Designing a small binder for a Mycoplasma phosphoesterase

A tryptophan, with its broad, flat indole ring, sits in a surface loop of a Mycoplasma phosphoesterase, beside a pair of strands. This patch is the site for a 65-residue minibinder. The structures and outcomes described here are computed by a structural model and have not been checked by experiment.

The target, which may be a single domain of the protein: MKKILAISDNHGNKKIVDKILSIEEYDLAIHLGDSEFDSKWANSRFDYAVEGNNDFNGLPLEIKFTFEGLNFLIMHGHTRGIYVHNWDNLPIKIAKQENIDVLIHGHSHIPYIIEKQGVFTSCPGSTTIPRTSDGPTYSVYTIKNRKIYGEIKSIPML

The starting binder: KVELLKVGPNYFSFRLNGDIYSLPNSFAKDFLSPEIRKSIGMSEEEYKELQEQYEKEVYKQEYLR

Co-folded model of the target and the binder:
Amino acid sequence: MKKILAISDNHGNKKIVDKILSIEEYDLAIHLGDSEFDSKWANSRFDYAVEGNNDFNGLPLEIKFTFEGLNFLIMHGHTRGIYVHNWDNLPIKIAKQENIDVLIHGHSHIPYIIEKQGVFTSCPGSTTIPRTSDGPTYSVYTIKNRKIYGEIKSIPML
Amino acid sequence: KVELLKVGPNYFSFRLNGDIYSLPNSFAKDFLSPEIRKSIGMSEEEYKELQEQYEKEVYKQEYLR
């Protein structure tokens, strides 16, 4: 069983990122963009990190990787037009078109997990600027026997 | 055709027509817009049924804790 910690859209708040990294158990850490820090900051903390629309750090716009027998595609999502009006369908379409098992993205600041049509898509939400009344969030994914499960986690008042 | 699967502290999960969704708890009451419900194929009746199942489960968790 392996765990992935996903953080997105911290928008300059490195203290909350470091806090989450210190309290969670994970085998892989990913950042879905809009950190607003340079690539050295991101690469020292995350195994994979992508560039968001508010970043000027030269990180990849998209990353494909294989982990625990699943094919992942991660991105911030702005370059593909993922946002608040299509988070429930466009990521699924992209994952299917590219033969991806798991697509994780940022940008919308809306946390969710959908398993549909043989693909798993998710956004961790924002640690800092949430767009739902549920407050700031991040996500943890668990892989066991090539099955992925996810959990949206709230950040208690810090 | 809608089945509540879980209510966690931060999110809830349900099955709709074979698909699985995990959404923030606020979406059970206030934020699952008519446009989103149409997009995922959830009828007004299914939405009300999901809200009822959600509220029953929340009450049960609070009462039994």
């Amino acid at each position: 069983m392996k765990k992935i910690l996903a953080i997105s859209d911290n928008h300059g708040n490195k203290k909350i990122v470091d806090k989450i990294l210190s309290i969670e158990e994970y085998d892989l850490a990913i950042h879905l963009g809009d950190s607003e820090f340079d690539s050295k900051w991101a690469n020292s903390r995350f195994d994979y990190a992508v560039e968001g629309n508010n970043d000027f750090n030269g990180l990849p716009l998209e990353i494909k990787f294989t982990f625990e027998g699943l094919n992942f595609l991660i991105m911030h999502g702005h370059t593909r037009g993922i946002y608040v009006h299509n988070w429930d369908n466009l990521p699924i379409k992209i994952a299917k078109q590219e033969n991806i098992d798991v697509l994780i993205h940022g940008h919308s600041h809306i946390p969710y997990i959908i398993e549909k049509q043989g693909v798993f898509t998710s956004c961790p939400g924002s640690t800092t600027i949430p767009r739902t009344s549920d407050g700031p969030t991040y996500s943890v994914y668990t892989i066991k026997n090539r099955k992925i499960y996810g959990e949206i986690k709230s950040i208690p008042m810090l | 055709k809608v089945e509540l699967l879980k209510v966690g502290p931060n999110y809830f999960s349900f099955r709709l027509n074979g698909d699985i969704y995990s959404l923030p708890n606020s979406f059970a009451k206030d934020f699952l817009s008519p446009e989103i419900r149409k997009s995922i194929g959830m009828s007004e009746e299914e939405y009300k049924e999901l809200q009822e199942q959600y509220e029953k489960e929340v009450y049960k968790q609070e009462y039994l804790r």

At the start, the binder's third strand pairs with a target strand, Ile20 forming backbone hydrogen bonds with target Glu115 and Ser22 with target Ile113. The following binder loop runs past target Thr132, Ser133 and Asp134, while binder Leu23, Phe27 and Ile36 gather around the tryptophan, Trp87. Each trial makes replacements in the best design so far, called the reference.

The first trial is Ser43Thr, at a binder loop position that keeps no lasting contact with the target. With Ser43Thr installed, the design is predicted to be an equivalent binder, and the reference stands. Threonine stays clear of the target too, so its extra methyl group probably has nothing to act on.

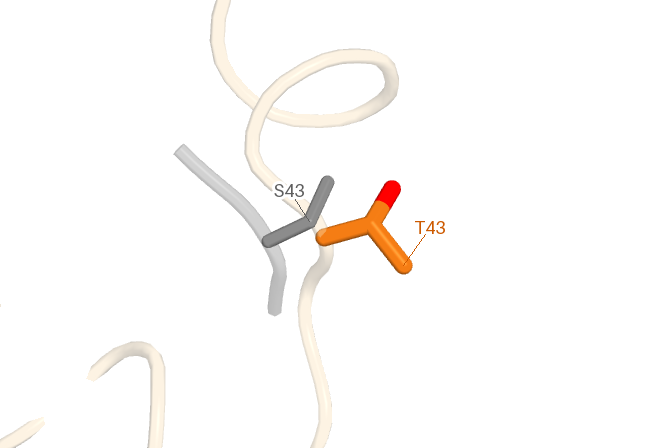
Ser43Thr, with the old side chain gray and the new one orange; target residues, blue in these close-ups, are too distant to appear here. In every panel, a dashed line is a polar contact in that particular model; the text follows the consensus of the predictions, so the two can differ.

Ile20Met + Ser22Ile changes the binder residues paired with target Glu115 and Ile113. Predicted affinity shows no departure from the reference, and the pair is not kept. The backbone hydrogen bonds survive, and Ile22 rests against Ile113 as serine did. Strand pairing uses main-chain atoms, which may explain the tolerance.

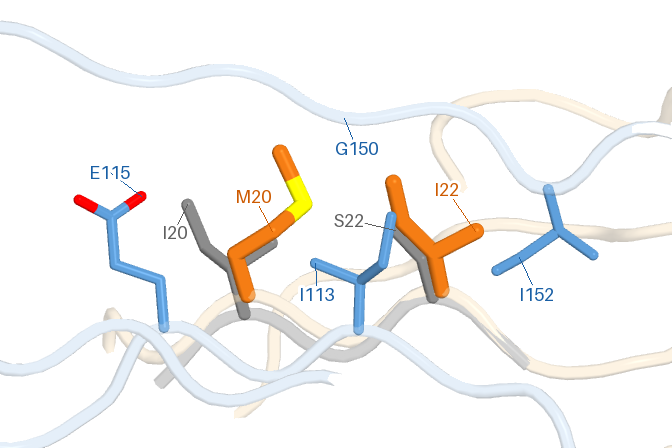
Ile20Met + Ser22Ile with target Ile113, Glu115, Gly150 and Ile152.

In Asn25His + Ile40Met, the outgoing asparagine bonds through its backbone to target Asp134, and the isoleucine, in the first helix, leans on target Asp88. Checked in silico, this looks like an upgrade, and it becomes the reference. His25 keeps the backbone bond, Met40 only grazes Trp87 and Asp88, and binder Leu23 picks up target Tyr112. A subtle resettling may be responsible, but neither replacement can be credited alone.

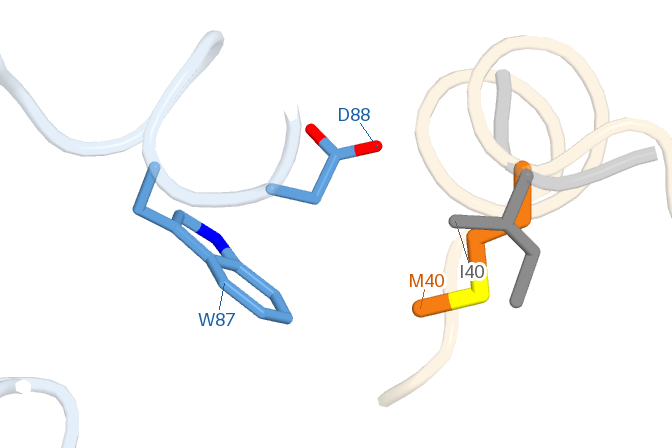
Ile40Met with target Trp87 and Asp88.

Next comes Tyr11Ile + Ile20His + Phe31Val + Ser39Gly. On the target, Tyr11 touches Glu151 and Ile152, Ile20 pairs with and lies against Glu115, Phe31 meets Thr132, and Ser39 hydrogen-bonds to Asp88 and Asn89. With these installed, the design is predicted to be a far inferior binder and is dropped. Ile11 reaches only Ile152, His20 keeps just the backbone pairing, Val31 falls out of contact, and Gly39 has no hydroxyl to bond with. The losses plausibly add up, though their shares are unknown.

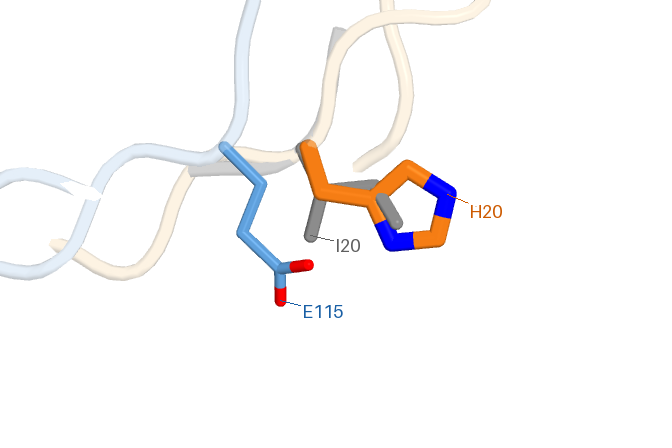
Ile20His with target Glu115.

Lys29Gly removes a binder loop side chain that does not engage the target. Modelled affinity stays level with the reference, which is retained. Glycine makes no contact either, and the loop seems to tolerate the added flexibility.

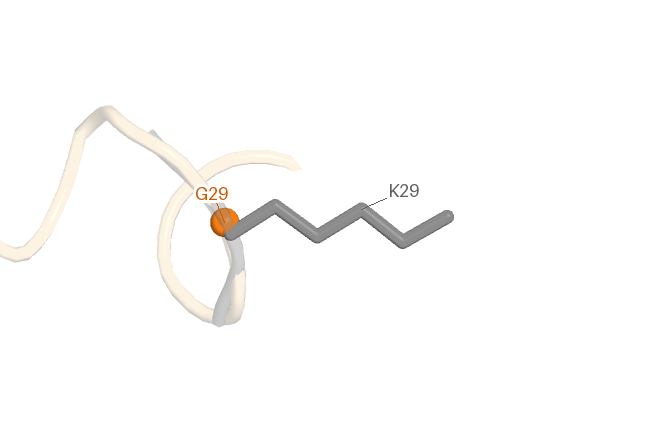
Lys29Gly, with no target residue near enough to draw.

Gly8Lys + Asn10Thr alters another binder loop, where Gly8 is off the interface and Asn10 touches and hydrogen-bonds to target Ser154. In silico it looks like a wash, and neither replacement is kept. Lys8 finds no partner, while Thr10 bonds to the backbone of target Ile152 and sits against Lys153 and Ser154. One polar contact may simply substitute for another.

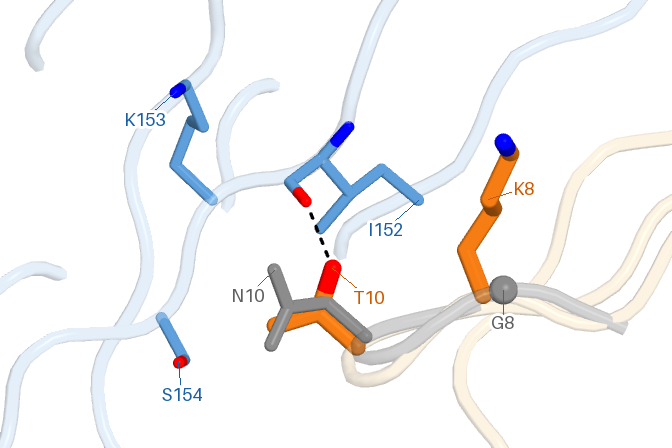
Gly8Lys + Asn10Thr with target Ile152, Lys153 and Ser154.

His25Asn + Phe27Met restores the original residue beside target Asp134 and replaces a ring that touches target Trp87, Ile110 and Thr132. The resulting design is predicted to be an inferior binder and is set aside. Asn25 keeps the backbone bond, but Met27 reaches only Trp87, and Leu23 loses Tyr112. A flexible chain probably fills this space less well than a flat ring, although the reversal at position 25 could also contribute.

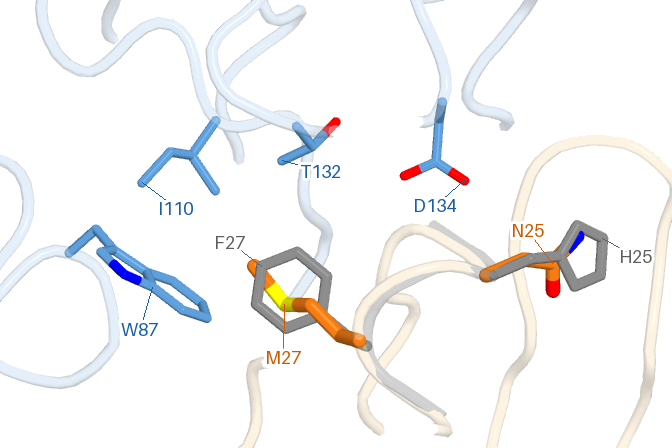
His25Asn + Phe27Met with target Trp87, Ile110, Thr132 and Asp134.

In Asn10Thr + Asp30Gly + Phe31Glu + Ile36Phe, the old residues at 10, 31 and 36 touch target Ser154, Thr132 and Trp87 respectively, while Asp30 has no partner. Predicted affinity improves, and all four enter the reference. Thr10 again bonds to the Ile152 backbone, Gly30 stays out of contact, Glu31 hydrogen-bonds to target Ser133, and Phe36 spreads across target His85, Trp87 and Asp88. Leu23 lets go of Tyr112. Since Thr10 appeared in a neutral trial, the new bond at 31 and wider coverage at 36 are likelier causes, though neither is isolated.

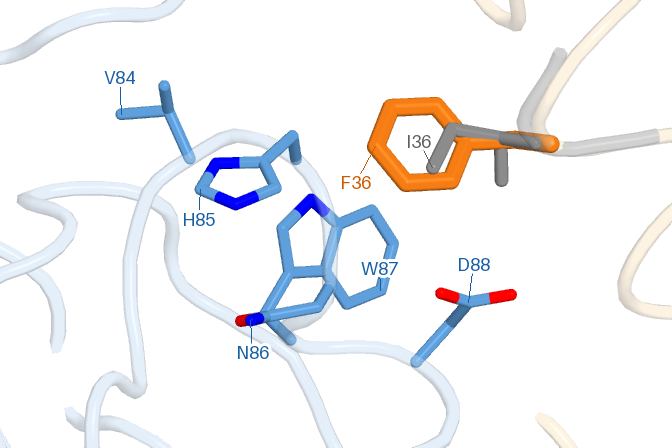
Ile36Phe with the target loop from Val84 to Asp88.

Ala28Lys lengthens a binder loop residue that has no regular contact with the target. Checked in silico, it looks like a major downgrade and is discarded. Lysine does not reach the target either, yet Phe27 loses Thr132, Glu31 loses its bond to Ser133, and Thr10 loses Lys153. A new hydrogen bond from binder Tyr21 to target Lys116 does not compensate. The loop may need a small residue here to hold its shape.

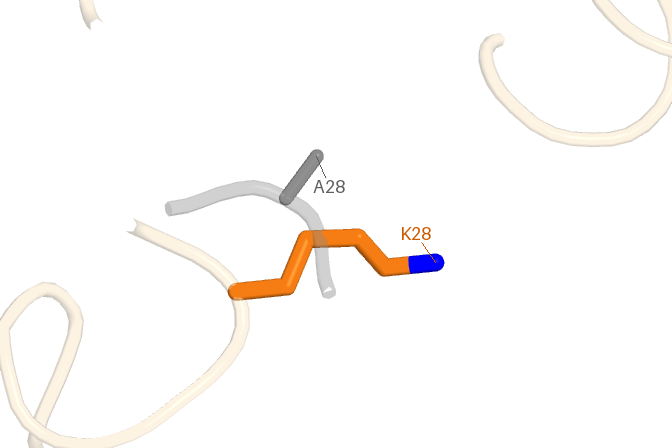
Ala28Lys, with no target residue within drawing range.

Tyr47Phe removes a hydroxyl in the binder's second helix, away from the target. With it installed, the design is expected to bind less well, so tyrosine stays. Phe47 is also off the interface, but Phe27 slips from Trp87 and Thr132 and Phe36 from Asp88, while Met40 gains Trp87. The hydroxyl may help brace the binder internally.

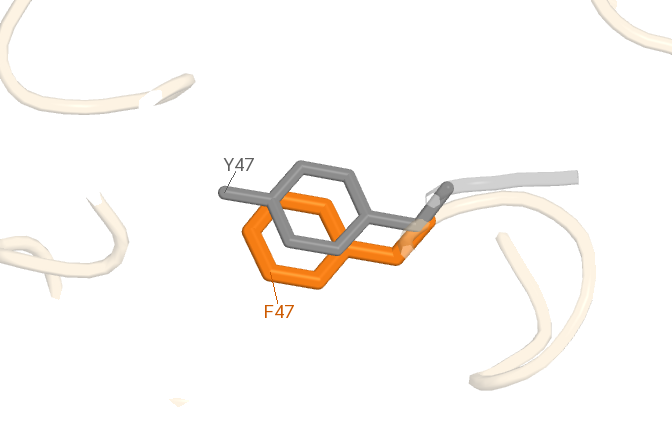
Tyr47Phe, with no target residue close enough to show.

Gln51Lys + Tyr59Ala changes more of that helix, again at residues that do not meet the target. Computed affinity declines from the reference, and the pair is rejected. Neither new residue makes contact, and Phe27 loses Thr132. The effect is presumably indirect, and the contacts do little to explain it.

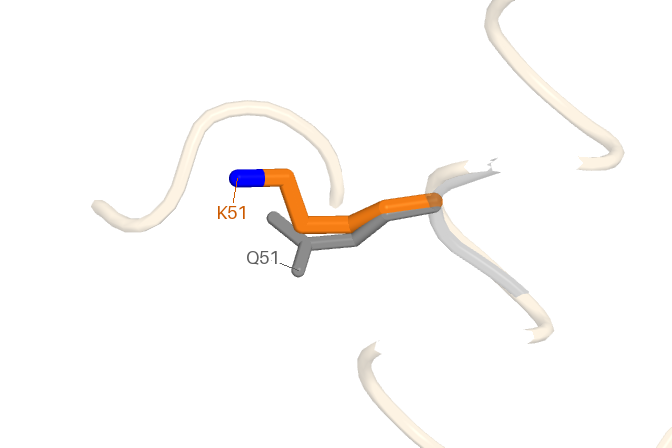
Gln51Lys, with no target residue nearby to draw.

Phe36Arg replaces the binder ring lying over target His85, Trp87 and Asp88. In silico this looks like an upgrade, and it becomes the reference. Arg36 still lies against His85 and Trp87, and it adds a hydrogen bond to the His85 backbone and a salt bridge with Asp88. Binder Leu32 and Met40 also settle against Trp87. Arginine likely suits this loop because it offers both a long surface for the rings and a positive tip for the acid, which neither isoleucine nor phenylalanine can do.

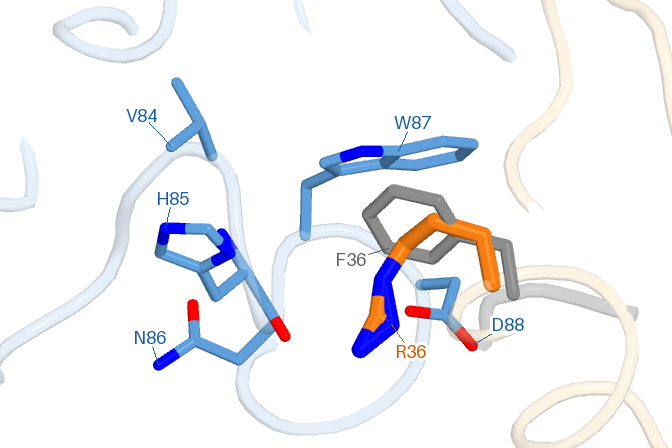
Phe36Arg with target Val84, His85, Asn86, Trp87 and Asp88.

Leu23Val + Pro24Ala + Ser26Ala + Phe27Trp reworks the middle of the interface. On the target, Leu23 currently touches Trp87 and Tyr112, Pro24 touches Pro111 and Asp134, Ser26 bonds to Asp134 through backbone and side chain, and Phe27 meets Trp87, Ile110 and Thr132. The variant is predicted to be a much poorer binder and is dropped. Val23 merely brushes Pro111 and Tyr112, Ala24 trades Pro111 for Thr132, and Ala26 keeps only the backbone bond. Positions 23, 27 and 32 all lose Trp87. Uncovering that ring and deleting the serine hydroxyl probably outweigh a new salt bridge between binder Asp19 and target Lys116.

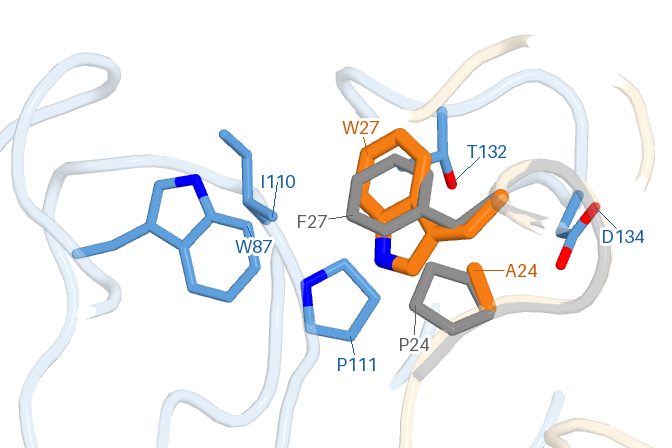
Pro24Ala and Phe27Trp with target Trp87, Ile110, Pro111, Thr132 and Asp134.

Ile20His + Ser22Asp + Pro24Tyr + Glu31Lys changes the strand residues paired with target Glu115 and Ile113, the proline against Pro111 and Asp134, and the glutamate bonded to Ser133. Predicted affinity falls far below the reference, which stands. The strand pairing holds, but Tyr24 reaches toward Trp87, Ile110 and Thr132, the partners of Phe27. Ser26 loses its bonds to Asp134, Lys31 leaves Ser133, and Thr10 loses its bond to Ile152. A bulky ring in place of proline may displace the loop, though the other replacements could share the blame.

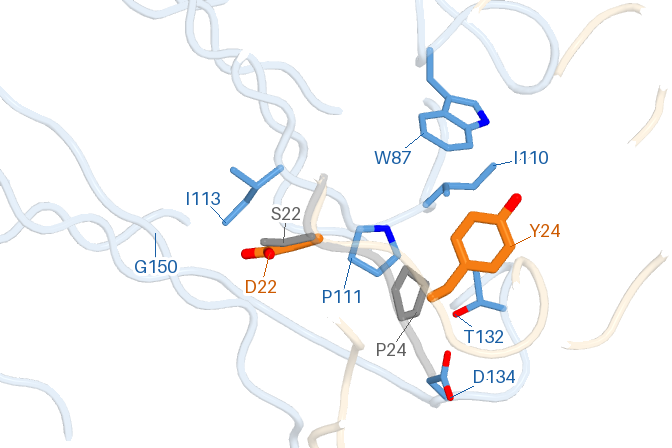
Ser22Asp and Pro24Tyr with target Trp87, Ile110, Pro111, Ile113, Thr132, Asp134 and Gly150.

In His25Tyr + Leu32Gln, the histidine bonds through its backbone to target Asp134 and the leucine rests on target Trp87. The computed result looks like a downgrade, and the pair is not kept. Tyr25 preserves the backbone bond, but Gln32 only skims Trp87 and Thr132, and Phe27 loses its hold on the target. A polar residue at 32 may loosen the hydrophobic cluster, although Tyr25 cannot be ruled out.

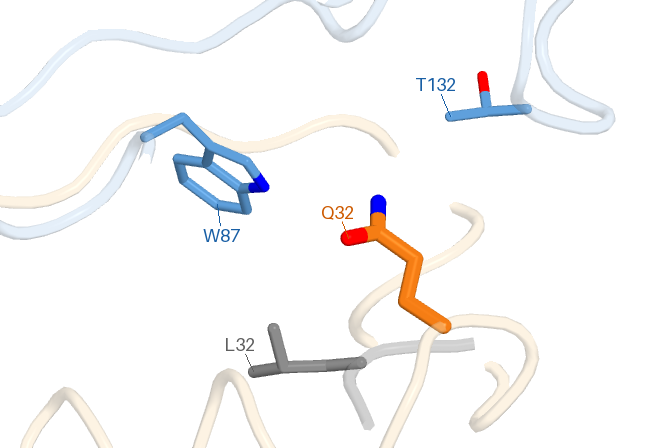
Leu32Gln with target Trp87 and Thr132.

Thr10Val swaps a hydroxyl for a methyl group where the binder bonds to the backbone of target Ile152 and touches Lys153 and Ser154. With valine installed, the design is predicted to bind about as well, and threonine stays. Val10 lies against the same residues without the hydrogen bond, suggesting that the bond adds little or that nonpolar contact makes up for it.

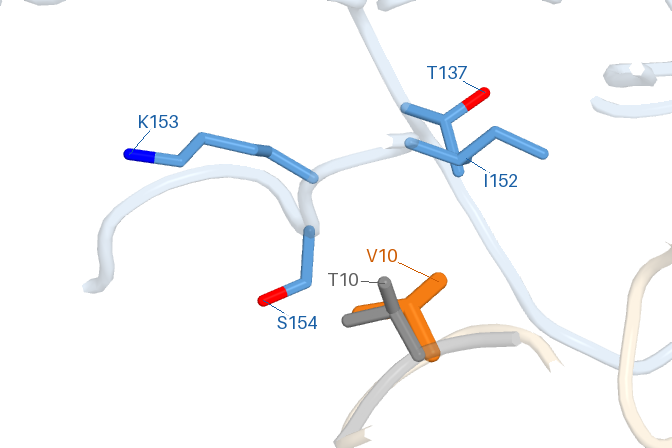
Thr10Val with target Thr137, Ile152, Lys153 and Ser154.

The best design overall is the one produced by the Phe36Arg trial. Relative to the start it carries Asn10Thr + Asn25His + Asp30Gly + Phe31Glu + Ile36Arg + Ile40Met. It is predicted to bind far better, and its interface is modelled with confidence.

The final binder: KVELLKVGPTYFSFRLNGDIYSLPHSFAKGELSPERRKSMGMSEEEYKELQEQYEKEVYKQEYLR

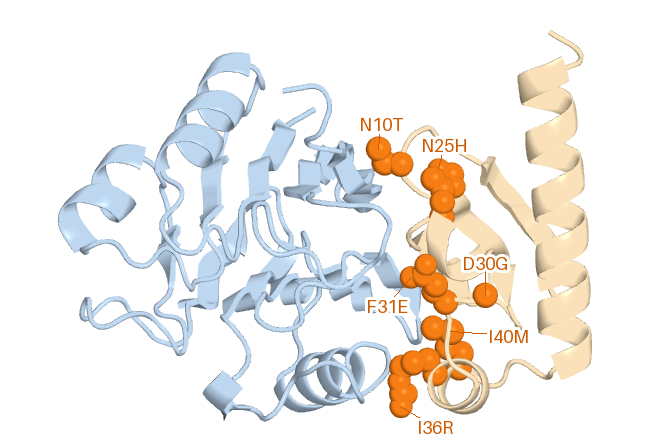
The final complex, with the target pale blue, the binder pale orange and the side chains that differ from the start as orange spheres.

For this target, the predictions favor a binder that surrounds Trp87 with nonpolar side chains, here Leu23, Phe27, Leu32 and Met40. The clearest single preference is arginine at binder position 36, lying against Trp87 while engaging target His85 and Asp88. The favored design also pairs its backbone with the target strand at positions 20 and 22, sets Pro24 against target Pro111 and Tyr11 against Glu151 and Ile152, and offers hydrogen bonds from Ser26 to Asp134, Glu31 to Ser133, and Ser39 to Asp88 and Asn89. Most of those preferences rest on grouped replacements and are less certain.

Binder positions 10, 29 and 43 tolerate the alternatives tried. The predictions argue against lysine in place of Ala28 and against removing the hydroxyl of Tyr47, even though neither position touches the target. More tentatively, they disfavor replacing Pro24, putting histidine at 20, changing Gln51 and Tyr59 together, and any replacement that pulls Phe27 away from the hollow between target Trp87, Ile110 and Thr132.